Mutations in a nanobody directed at a bacterial EthD domain-containing protein

Target, a bacterial EthD domain-containing protein: MDVRDFVDYYENKHVPFICSLAPVPAVYKRSYLKRGDALNMEDAAIGFDVVTETVFPDRAALQAWLGKIFAPGTRERVFADEEKFLDRSRYWAYVVEERVTSESCR

Starting binder, a nanobody numbered sequentially rather than by an antibody scheme: EVQLVESGGGLVQPGGSLRLSCAASGFTLSYFWMSWVRQAPGKGLEWIGRINFRGGINYNPSLQSLVTISRDNSKNTLYLQMNSLRAEDTATYYCARIDFPDDYIDYWGQGTTVTVSS

Predicted structure:
Amino acid sequence: MDVRDFVDYYENKHVPFICSLAPVPAVYKRSYLKRGDALNMEDAAIGFDVVTETVFPDRAALQAWLGKIFAPGTRERVFADEEKFLDRSRYWAYVVEERVTSESCR
Amino acid sequence: EVQLVESGGGLVQPGGSLRLSCAASGFTLSYFWMSWVRQAPGKGLEWIGRINFRGGINYNPSLQSLVTISRDNSKNTLYLQMNSLRAEDTATYYCARIDFPDDYIDYWGQGTTVTVSS
């Protein structure tokens, strides 16, 4: 699957599908790499094309969302949809702690 | 329905090696986080390690150098390789399915017994 078809499936098929299974997270965004951009510090070893971020108010909200996505019956549908456009061997997922610099930073 | 069947246990000499198998039926193994857990006679449960949806593995740090978890999706089978076995590794070894994201075990195997003795 080329990058254009990958982005099209993710945005127009997968995202609407996920949103049909559970309430939309406070943030649900995809940041696609713009390979070849003059401002990039390119590294050919980078094997992913997108970073997907979901943000929740607390851990309980994250766990509830995951519970809906991975519920019996639903999880099979989610894995089947991912197989249409994702390379599961090059897929990583982490819970993170975000630190954001405020505008008042000097 | 859902079944987990461990095999490969038995008597082994100290310093020996053993590979345990866990055959899964009634579900697709790679759609679940899976775990190996052991229980020595008269002791509590000891977590050995787990394997996630993508094949990433987390080990109990105290056992990490002695064990290797692997999975064969085409056979719907989970494995535990154990090396340099000692008497304290004598235990019943269980394969377990984790109910992610709730992080509790919803199905256990019946276990396979490993005895390390001269």
């Amino acid at each position: 699957m080329d990058v254009r078809d990958f982005v099209d499936y993710y945005e127009n098929k997968h995202v609407p599908f996920i949103c049909s299974l559970a309430p939309v997270p406070a943030v649900y965004k995809r940041s696609y790499l713009k390979r070849g951009d003059a401002l990039n510090m390119e590294d050919a070893a980078i094997g992913f094309d997108v970073v997907t971020e979901t943000v929740f108010p607390d851990r309980a909200a994250l766990q509830a969302w995951l519970g809906k996505i991975f519920a019996p019956g639903t999880r099979e549908r989610v894995f089947a949809d991912e197989e249409k456009f994702l390379d599961r061997s090059r897929y990583w997922a982490y819970v993170v702690e975000e630190r954001v610099t405020s505008e008042s930073c000097r | 329905e859902v079944q987990l069947v461990e095999s490969g246990g038995g008597l082994v000499q100290p310093g020996g090696s053993l590979r345990l198998s866990c055959a899964a039926s009634g579900f697709t193994l790679s759609y679940f986080w899976m775990s190996w857990v052991r229980q020595a006679p008269g002791k509590g449960l000891e977590w050995i390690g787990r394997i996630n949806f993508r094949g990433g593995i987390n080990y109990n740090p105290s056992l990490q150098s002695l064990v290797t978890i692997s999975r064969d999706n085409s056979k719907n089978t989970l494995y535990l390789q154990m090396n340099s076995l000692r008497a304290e590794d004598t235990a019943t070894y269980y394969c377990a399915r984790i109910d992610f994201p709730d992080d509790y075990i919803d199905y256990w195997g019946q276990g396979t017994t490993v005895t390390v003795s001269s």

All structures and effects on binding described here were computed rather than measured, and are best read as plausible estimates.

1. Against the target, the Tyr31Trp variant was predicted to perform far worse than the starting binder, which remained the baseline. Tyr31, in the binder's CDR1 loop, had rested against target Glu76 and Phe79 while its backbone hydrogen-bonded to target Arg75. The variant could not be placed reliably on the target, so poor accommodation of the larger indole ring was only a possible explanation.

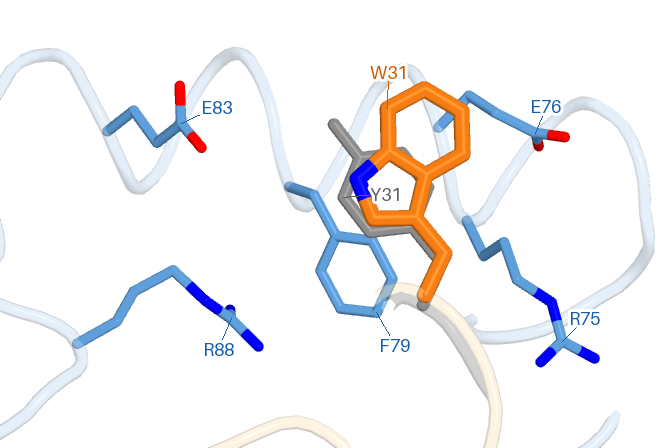
Tyr31Trp is shown with the old side chain in gray, the new one in orange, and target residues including Arg75, Glu76 and Phe79 in blue. In every panel, a dashed line is a polar contact in that particular model; the text counts only contacts that most of the models share.

2. For Asp102Trp, the predicted change in binding was an increase. The aspartate, in CDR3, had made no lasting contact with the target. Tryptophan lay against Gln63 on a target helix, and the backbone of neighboring binder Pro101 gained a hydrogen bond to the same glutamine. The broad ring probably supplied useful contact surface and helped seat the loop. This variant became the baseline.

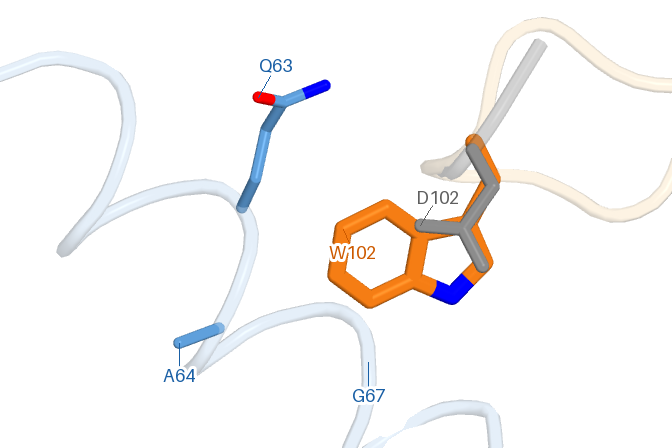
Asp102Trp is shown beside target Gln63, Ala64 and Gly67.

3. Binding after Phe53Tyr was predicted to be far weaker than that of the baseline. Both the old and the new ring at this CDR2 position met target Phe70 and Phe79, so the contacts alone did not explain the loss. The added hydroxyl may have been costly to bury among nonpolar rings, where it would give up water without finding a good hydrogen-bond partner. The binder kept Phe53.

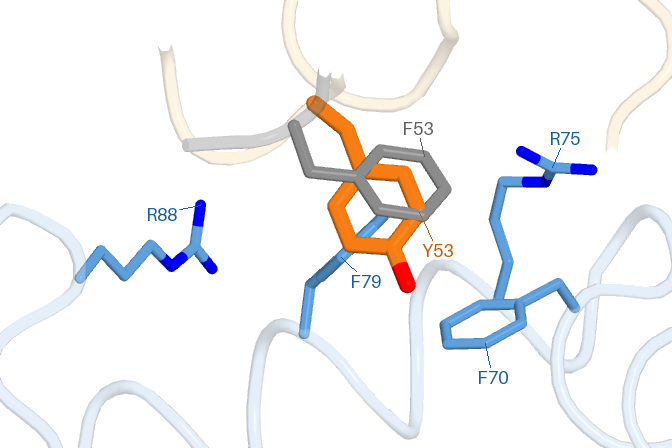
Phe53Tyr is shown with target Phe70, Arg75, Phe79 and Arg88.

4. Tyr31Trp, now in the binder carrying Trp102, merited a second look because it was again predicted to impair binding, though by a smaller margin. This time the complex could be modelled, and tryptophan reproduced the tyrosine's backbone hydrogen bond to target Arg75 and its contacts with Glu76 and Phe79. No lost contact accounted for the decline, but the extra bulk gained no new partner and may have fitted awkwardly. The mutation was dropped.

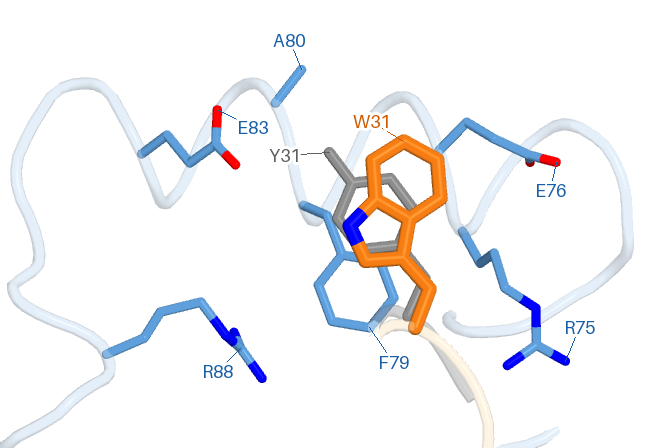
Tyr31Trp is shown among target residues including Arg75, Glu76, Phe79 and Ala80.

5. The Phe53Glu variant was predicted to perform far worse against the target than the baseline. It yielded no dependable bound structure, so its contacts could not be assigned. The mutation replaced a ring that had lain against target Phe70 and Phe79 with a carboxylate, which would presumably be expensive to strip of water in such hydrophobic surroundings. The baseline stood.

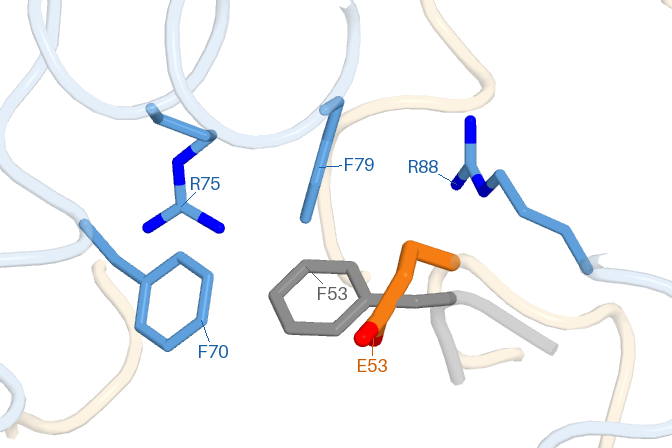
Phe53Glu is shown near target Phe70, Arg75, Phe79 and Arg88.

6. The computed effect of Phe53Val was a decrease in binding. Valine still touched target Phe79 but no longer reached Phe70. Hydrogen bonds appeared from its backbone to target Arg88, from binder Arg54 to the backbone of target Ser89, and from the backbone of binder Phe100 to target Arg75. These apparently did not repay the loss of aromatic packing, and the mutation was not kept.

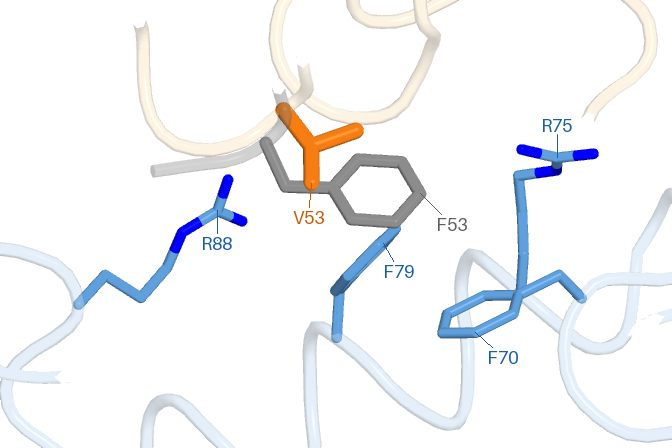
Phe53Val is shown alongside target Phe70, Arg75, Phe79 and Arg88.

7. After Phe53Ala, modelled binding was weaker than that of the baseline. Like valine, alanine retained target Phe79 and lost Phe70, although binder Tyr31 gained a contact with target Arg75. The penalty was milder than with tyrosine or glutamate, suggesting that this patch tolerated being underfilled better than it tolerated a polar group. Phenylalanine stayed in place.

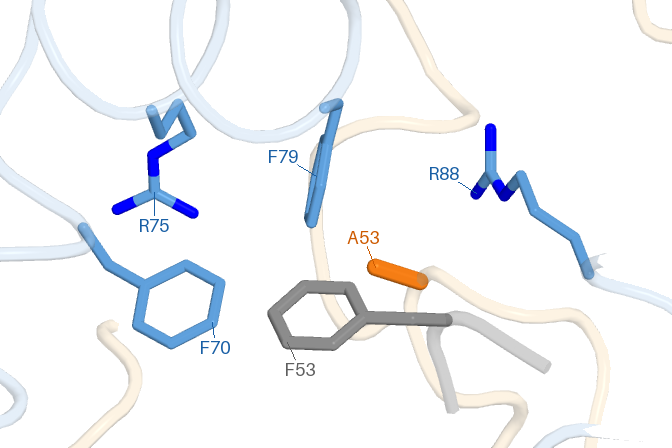
Phe53Ala is shown with target Phe70, Arg75, Phe79 and Arg88.

8. Pro101Leu deserved attention because it was predicted to impair binding severely. The CDR3 proline had nestled against target Gln63, Leu66 and Gly67, with a hydrogen bond from its backbone to Gln63. With leucine, no trustworthy arrangement of the complex emerged. Proline's compact ring may have both constrained the loop and suited the close approach that a glycine allows on a helix surface. It was retained.

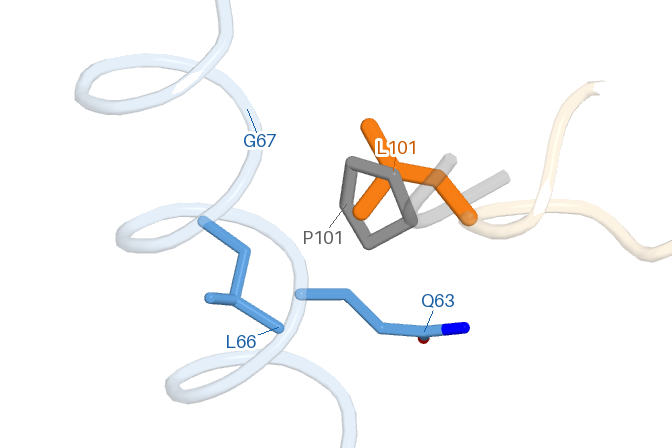
Pro101Leu is shown beside target Gln63, Leu66 and Gly67.

9. Against the target, the Tyr31Ile variant was expected to perform on par with the baseline. Isoleucine preserved the backbone hydrogen bond to target Arg75 and the contacts with Glu76 and Phe79, and it also leaned on Arg75. An aromatic ring therefore seemed unnecessary at this position. With no clear advantage, the mutation was not carried forward.

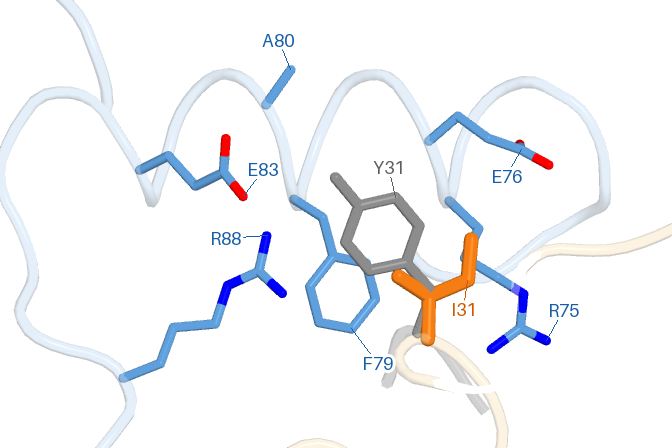
Tyr31Ile is shown among target residues including Arg75, Glu76 and Phe79.

10. For Arg54Tyr, the computed change in binding was an increase. In the baseline, this CDR2 arginine had touched only target Tyr91. Tyrosine kept that contact, extended across target Phe79, Glu82 and Arg88, and formed a hydrogen bond to Glu82. A ring tipped with a hydroxyl seemed well matched to this mixture of aromatic and charged residues, and removing a positive charge near target Arg88 may also have helped. Tyr54 joined Trp102 in the new baseline.

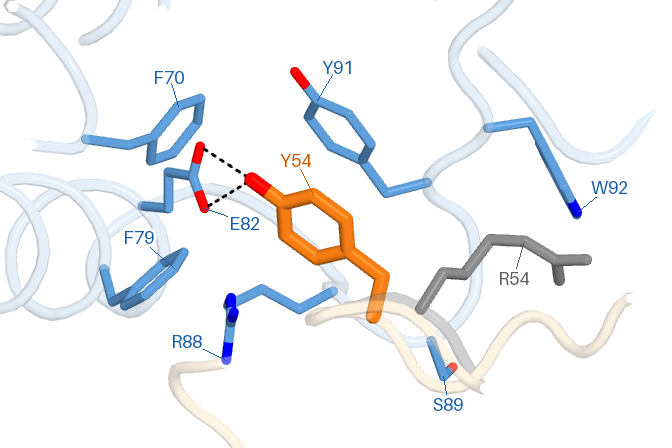
Arg54Tyr is shown among target residues including Phe79, Glu82, Arg88 and Tyr91.

11. Binding after Phe53Ile was predicted to fall below that of the baseline. Isoleucine reached both target Phe70 and Phe79, as phenylalanine had, and its backbone gained a hydrogen bond to target Arg88. However, adjacent binder Tyr54 lost contact with target Phe79. Hydrophobicity alone appeared insufficient, perhaps because a branched side chain could not reproduce the fit of a flat ring. The mutation was set aside.

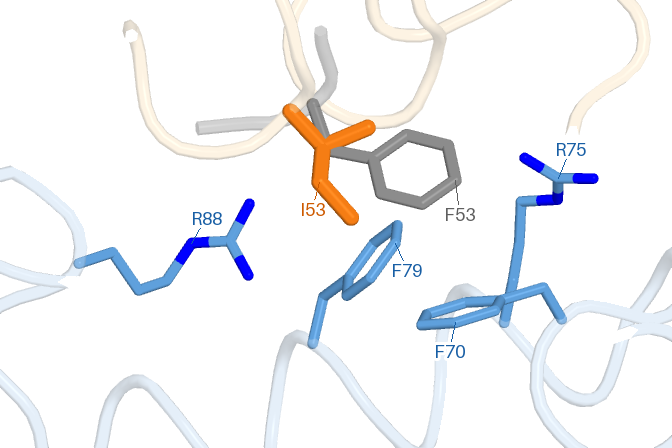
Phe53Ile is shown near target Phe70, Arg75, Phe79 and Arg88.

12. Tyr54Phe was worth examining because it was predicted to weaken binding while removing only a hydroxyl. The ring still lay against target Phe79, Arg88 and Tyr91, but both the hydrogen bond and the packing with target Glu82 disappeared. This pointed to the hydroxyl as part of tyrosine's advantage, although the same group had been unfavorable at binder position 53. Tyr54 remained in the baseline.

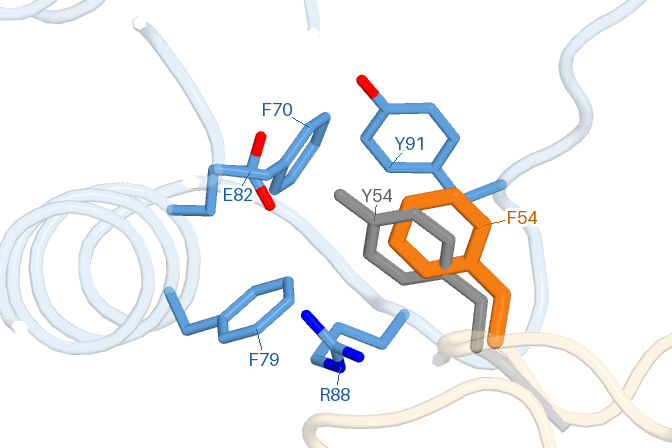
Tyr54Phe is shown with target Phe70, Phe79, Glu82, Arg88 and Tyr91.

13. The Phe100Pro variant was computed to perform far worse against the target than the baseline. The CDR3 phenylalanine had covered target Leu66 and Phe70, whereas proline made no persistent contact. Binder Pro101 also lost its packing and backbone hydrogen bond with target Gln63. Besides removing a hydrophobic ring, the mutation placed two prolines in a row, which may have distorted the loop. It was discarded.

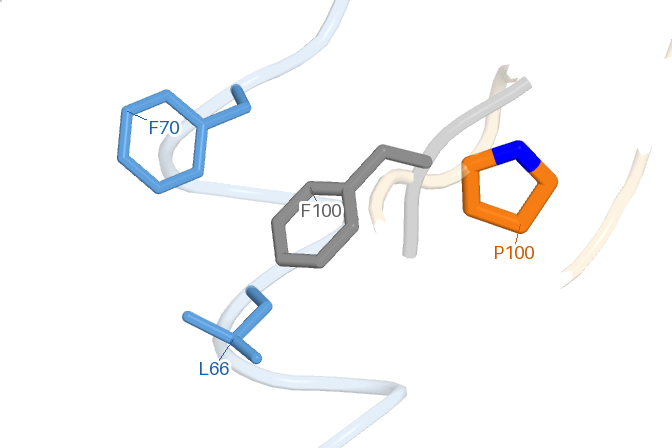
Phe100Pro is shown beside target Leu66 and Phe70.

14. The predicted effect of Tyr54Leu was a large decrease in binding. Leucine touched target Tyr91 and Trp92 but gave up the tyrosine's contacts with Phe79, Glu82 and Arg88, including the hydrogen bond. The loss exceeded that with phenylalanine, suggesting that the ring contributed in addition to the hydroxyl. The baseline was unchanged.

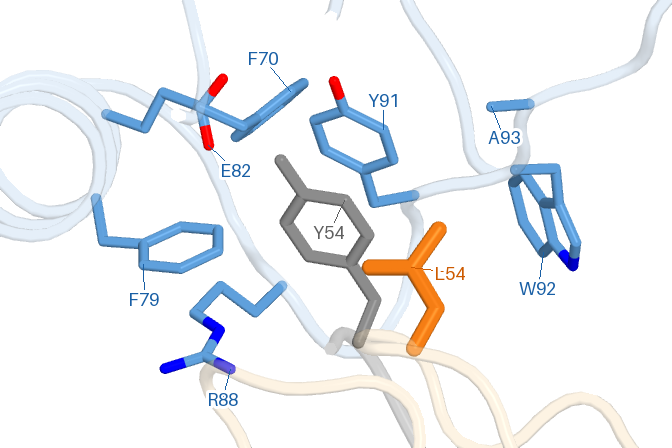
Tyr54Leu is shown among target residues including Phe79, Glu82, Arg88, Tyr91 and Trp92.

15. After Tyr31Ser, predicted binding was stronger than that of the baseline. Serine kept the backbone hydrogen bond to target Arg75 while relinquishing Glu76 and Phe79, and the backbone of binder Phe100 gained its own hydrogen bond to Arg75. Meanwhile, binder Tyr54 lost contact with target Phe79, and binder Phe100 with target Leu66. The small side chain may have let the loops settle around the target arginine in a way that outweighed the lost packing. Ser31 entered the baseline alongside Tyr54 and Trp102.

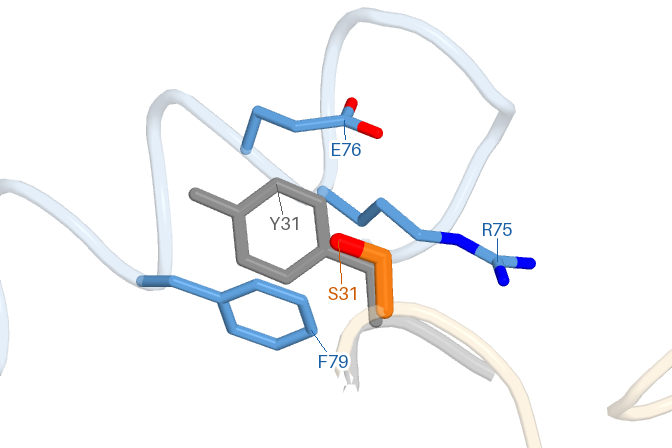
Tyr31Ser is shown with target Arg75, Glu76 and Phe79.

16. Trp102Tyr was of interest because it left predicted binding about the same. Tryptophan had rested on target Gln63, whereas tyrosine only grazed Gln63 and Gly67. The lighter contact carried no evident cost, so close packing by the indole did not appear essential, at least when another aromatic residue took its place. The baseline kept Trp102.

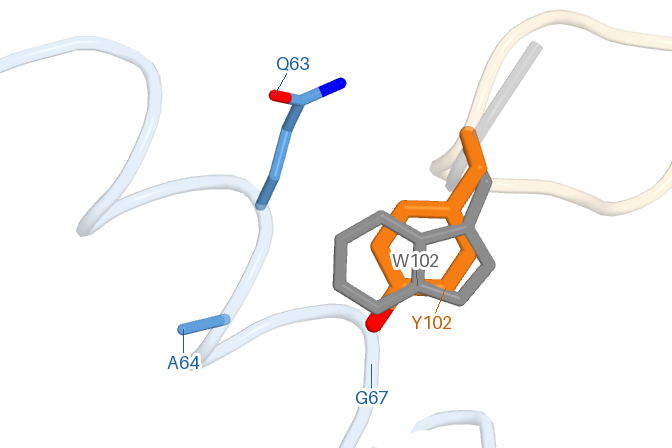
Trp102Tyr is shown near target Gln63, Ala64 and Gly67.

17. Against the target, the Phe100Tyr variant was predicted to perform about as well as the baseline. Either residue contacted target Phe70 and hydrogen-bonded through its backbone to target Arg75. The added hydroxyl found no partner on the target, but it may have remained accessible to water and so escaped a burial penalty. The binder retained Phe100.

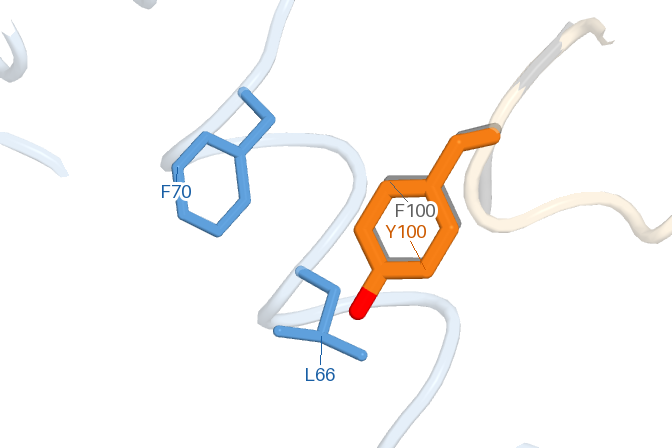
Phe100Tyr is shown alongside target Leu66 and Phe70.

18. For Phe53Asp, the modelled change in binding was a steep decrease. In this baseline, phenylalanine lay against target Phe70 and Phe79, with a hydrogen bond from its backbone to target Arg88. The aspartate variant had no well-defined position on the target. Its resemblance to the glutamate variant supported the inference that this aromatic patch was a poor setting for a negative charge. The mutation was rejected.

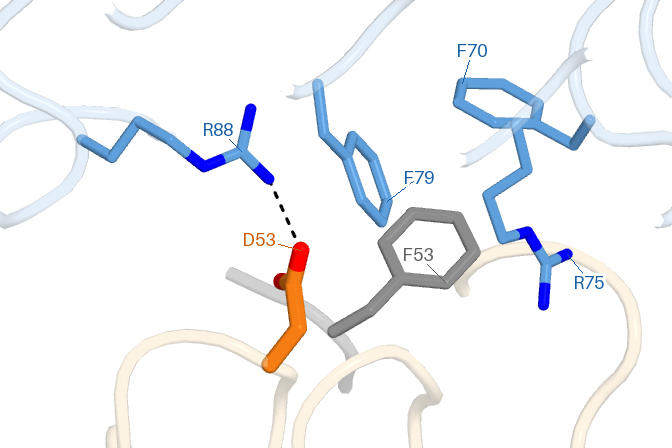
Phe53Asp is shown with target Phe70, Arg75, Phe79 and Arg88.

19. Binding after Tyr54Val was predicted to be far poorer than that of the baseline. Valine held only target Tyr91, losing the packing against Glu82 and Arg88 and the hydrogen bond to Glu82. Binder Phe100 regained contact with target Leu66, evidently without compensating. Like leucine, valine probably lacked the reach and the polar tip that this site favored, and it was not adopted.

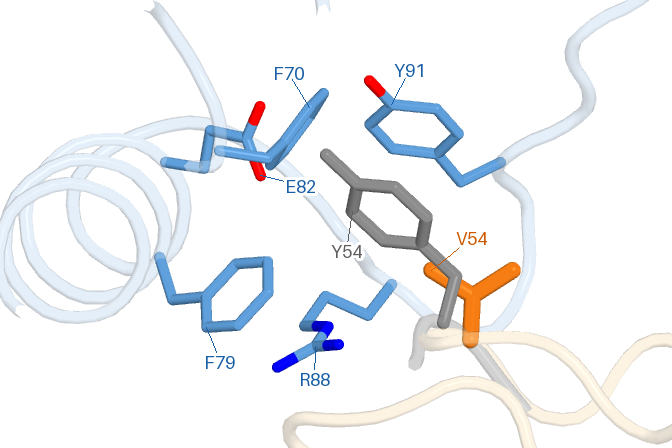
Tyr54Val is shown beside target Phe70, Phe79, Glu82, Arg88 and Tyr91.

The best design overall was variant 15, which combined Tyr31Ser, Arg54Tyr and Asp102Trp. It was predicted to bind far better than the starting nanobody, and its interface was modelled with confidence.

Final binder: EVQLVESGGGLVQPGGSLRLSCAASGFTLSSFWMSWVRQAPGKGLEWIGRINFYGGINYNPSLQSLVTISRDNSKNTLYLQMNSLRAEDTATYYCARIDFPWDYIDYWGQGTTVTVSS

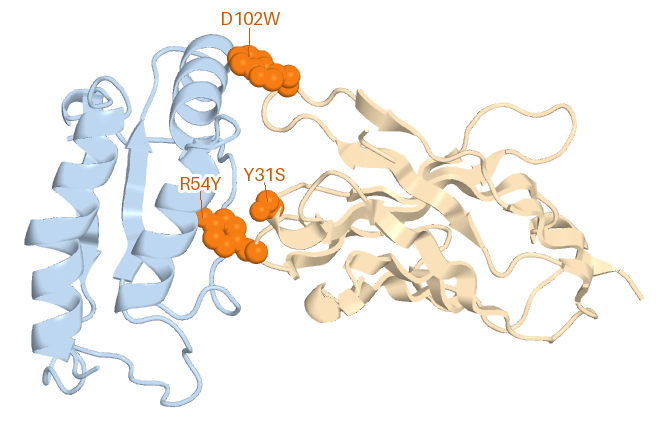
The whole final complex is shown with the target in pale blue, the binder in pale orange, and the side chains that differ from the start as orange spheres.

Taken together, the predictions favored a binder with two different aromatic residues in CDR2. Position 53 called for phenylalanine against target Phe70 and Phe79, with aliphatic replacements faring worse and the polar or acidic ones far worse. Position 54 called for tyrosine, which lay against target Glu82, Arg88 and Tyr91 and hydrogen-bonded to Glu82.

In CDR3, the predictions favored phenylalanine or tyrosine at position 100 against target Phe70, proline at 101 against the target helix bearing Gln63, Leu66 and Gly67, and tryptophan or tyrosine at 102 near target Gln63. In CDR1, they favored a small serine at position 31. Target Arg75 was then held by the backbones of binder Ser31 and Phe100 and flanked by binder Phe32, which was never varied.

The changes predicted to be best avoided in the binder were tryptophan at 31, a hydroxyl or negative charge at 53, loss of the ring at 53 or 54, loss of the hydroxyl at 54, proline at 100 and leucine at 101. Additional contacts did not reliably improve predicted binding, which seemed to depend more on matching each side chain's shape and polarity to its own patch of the target.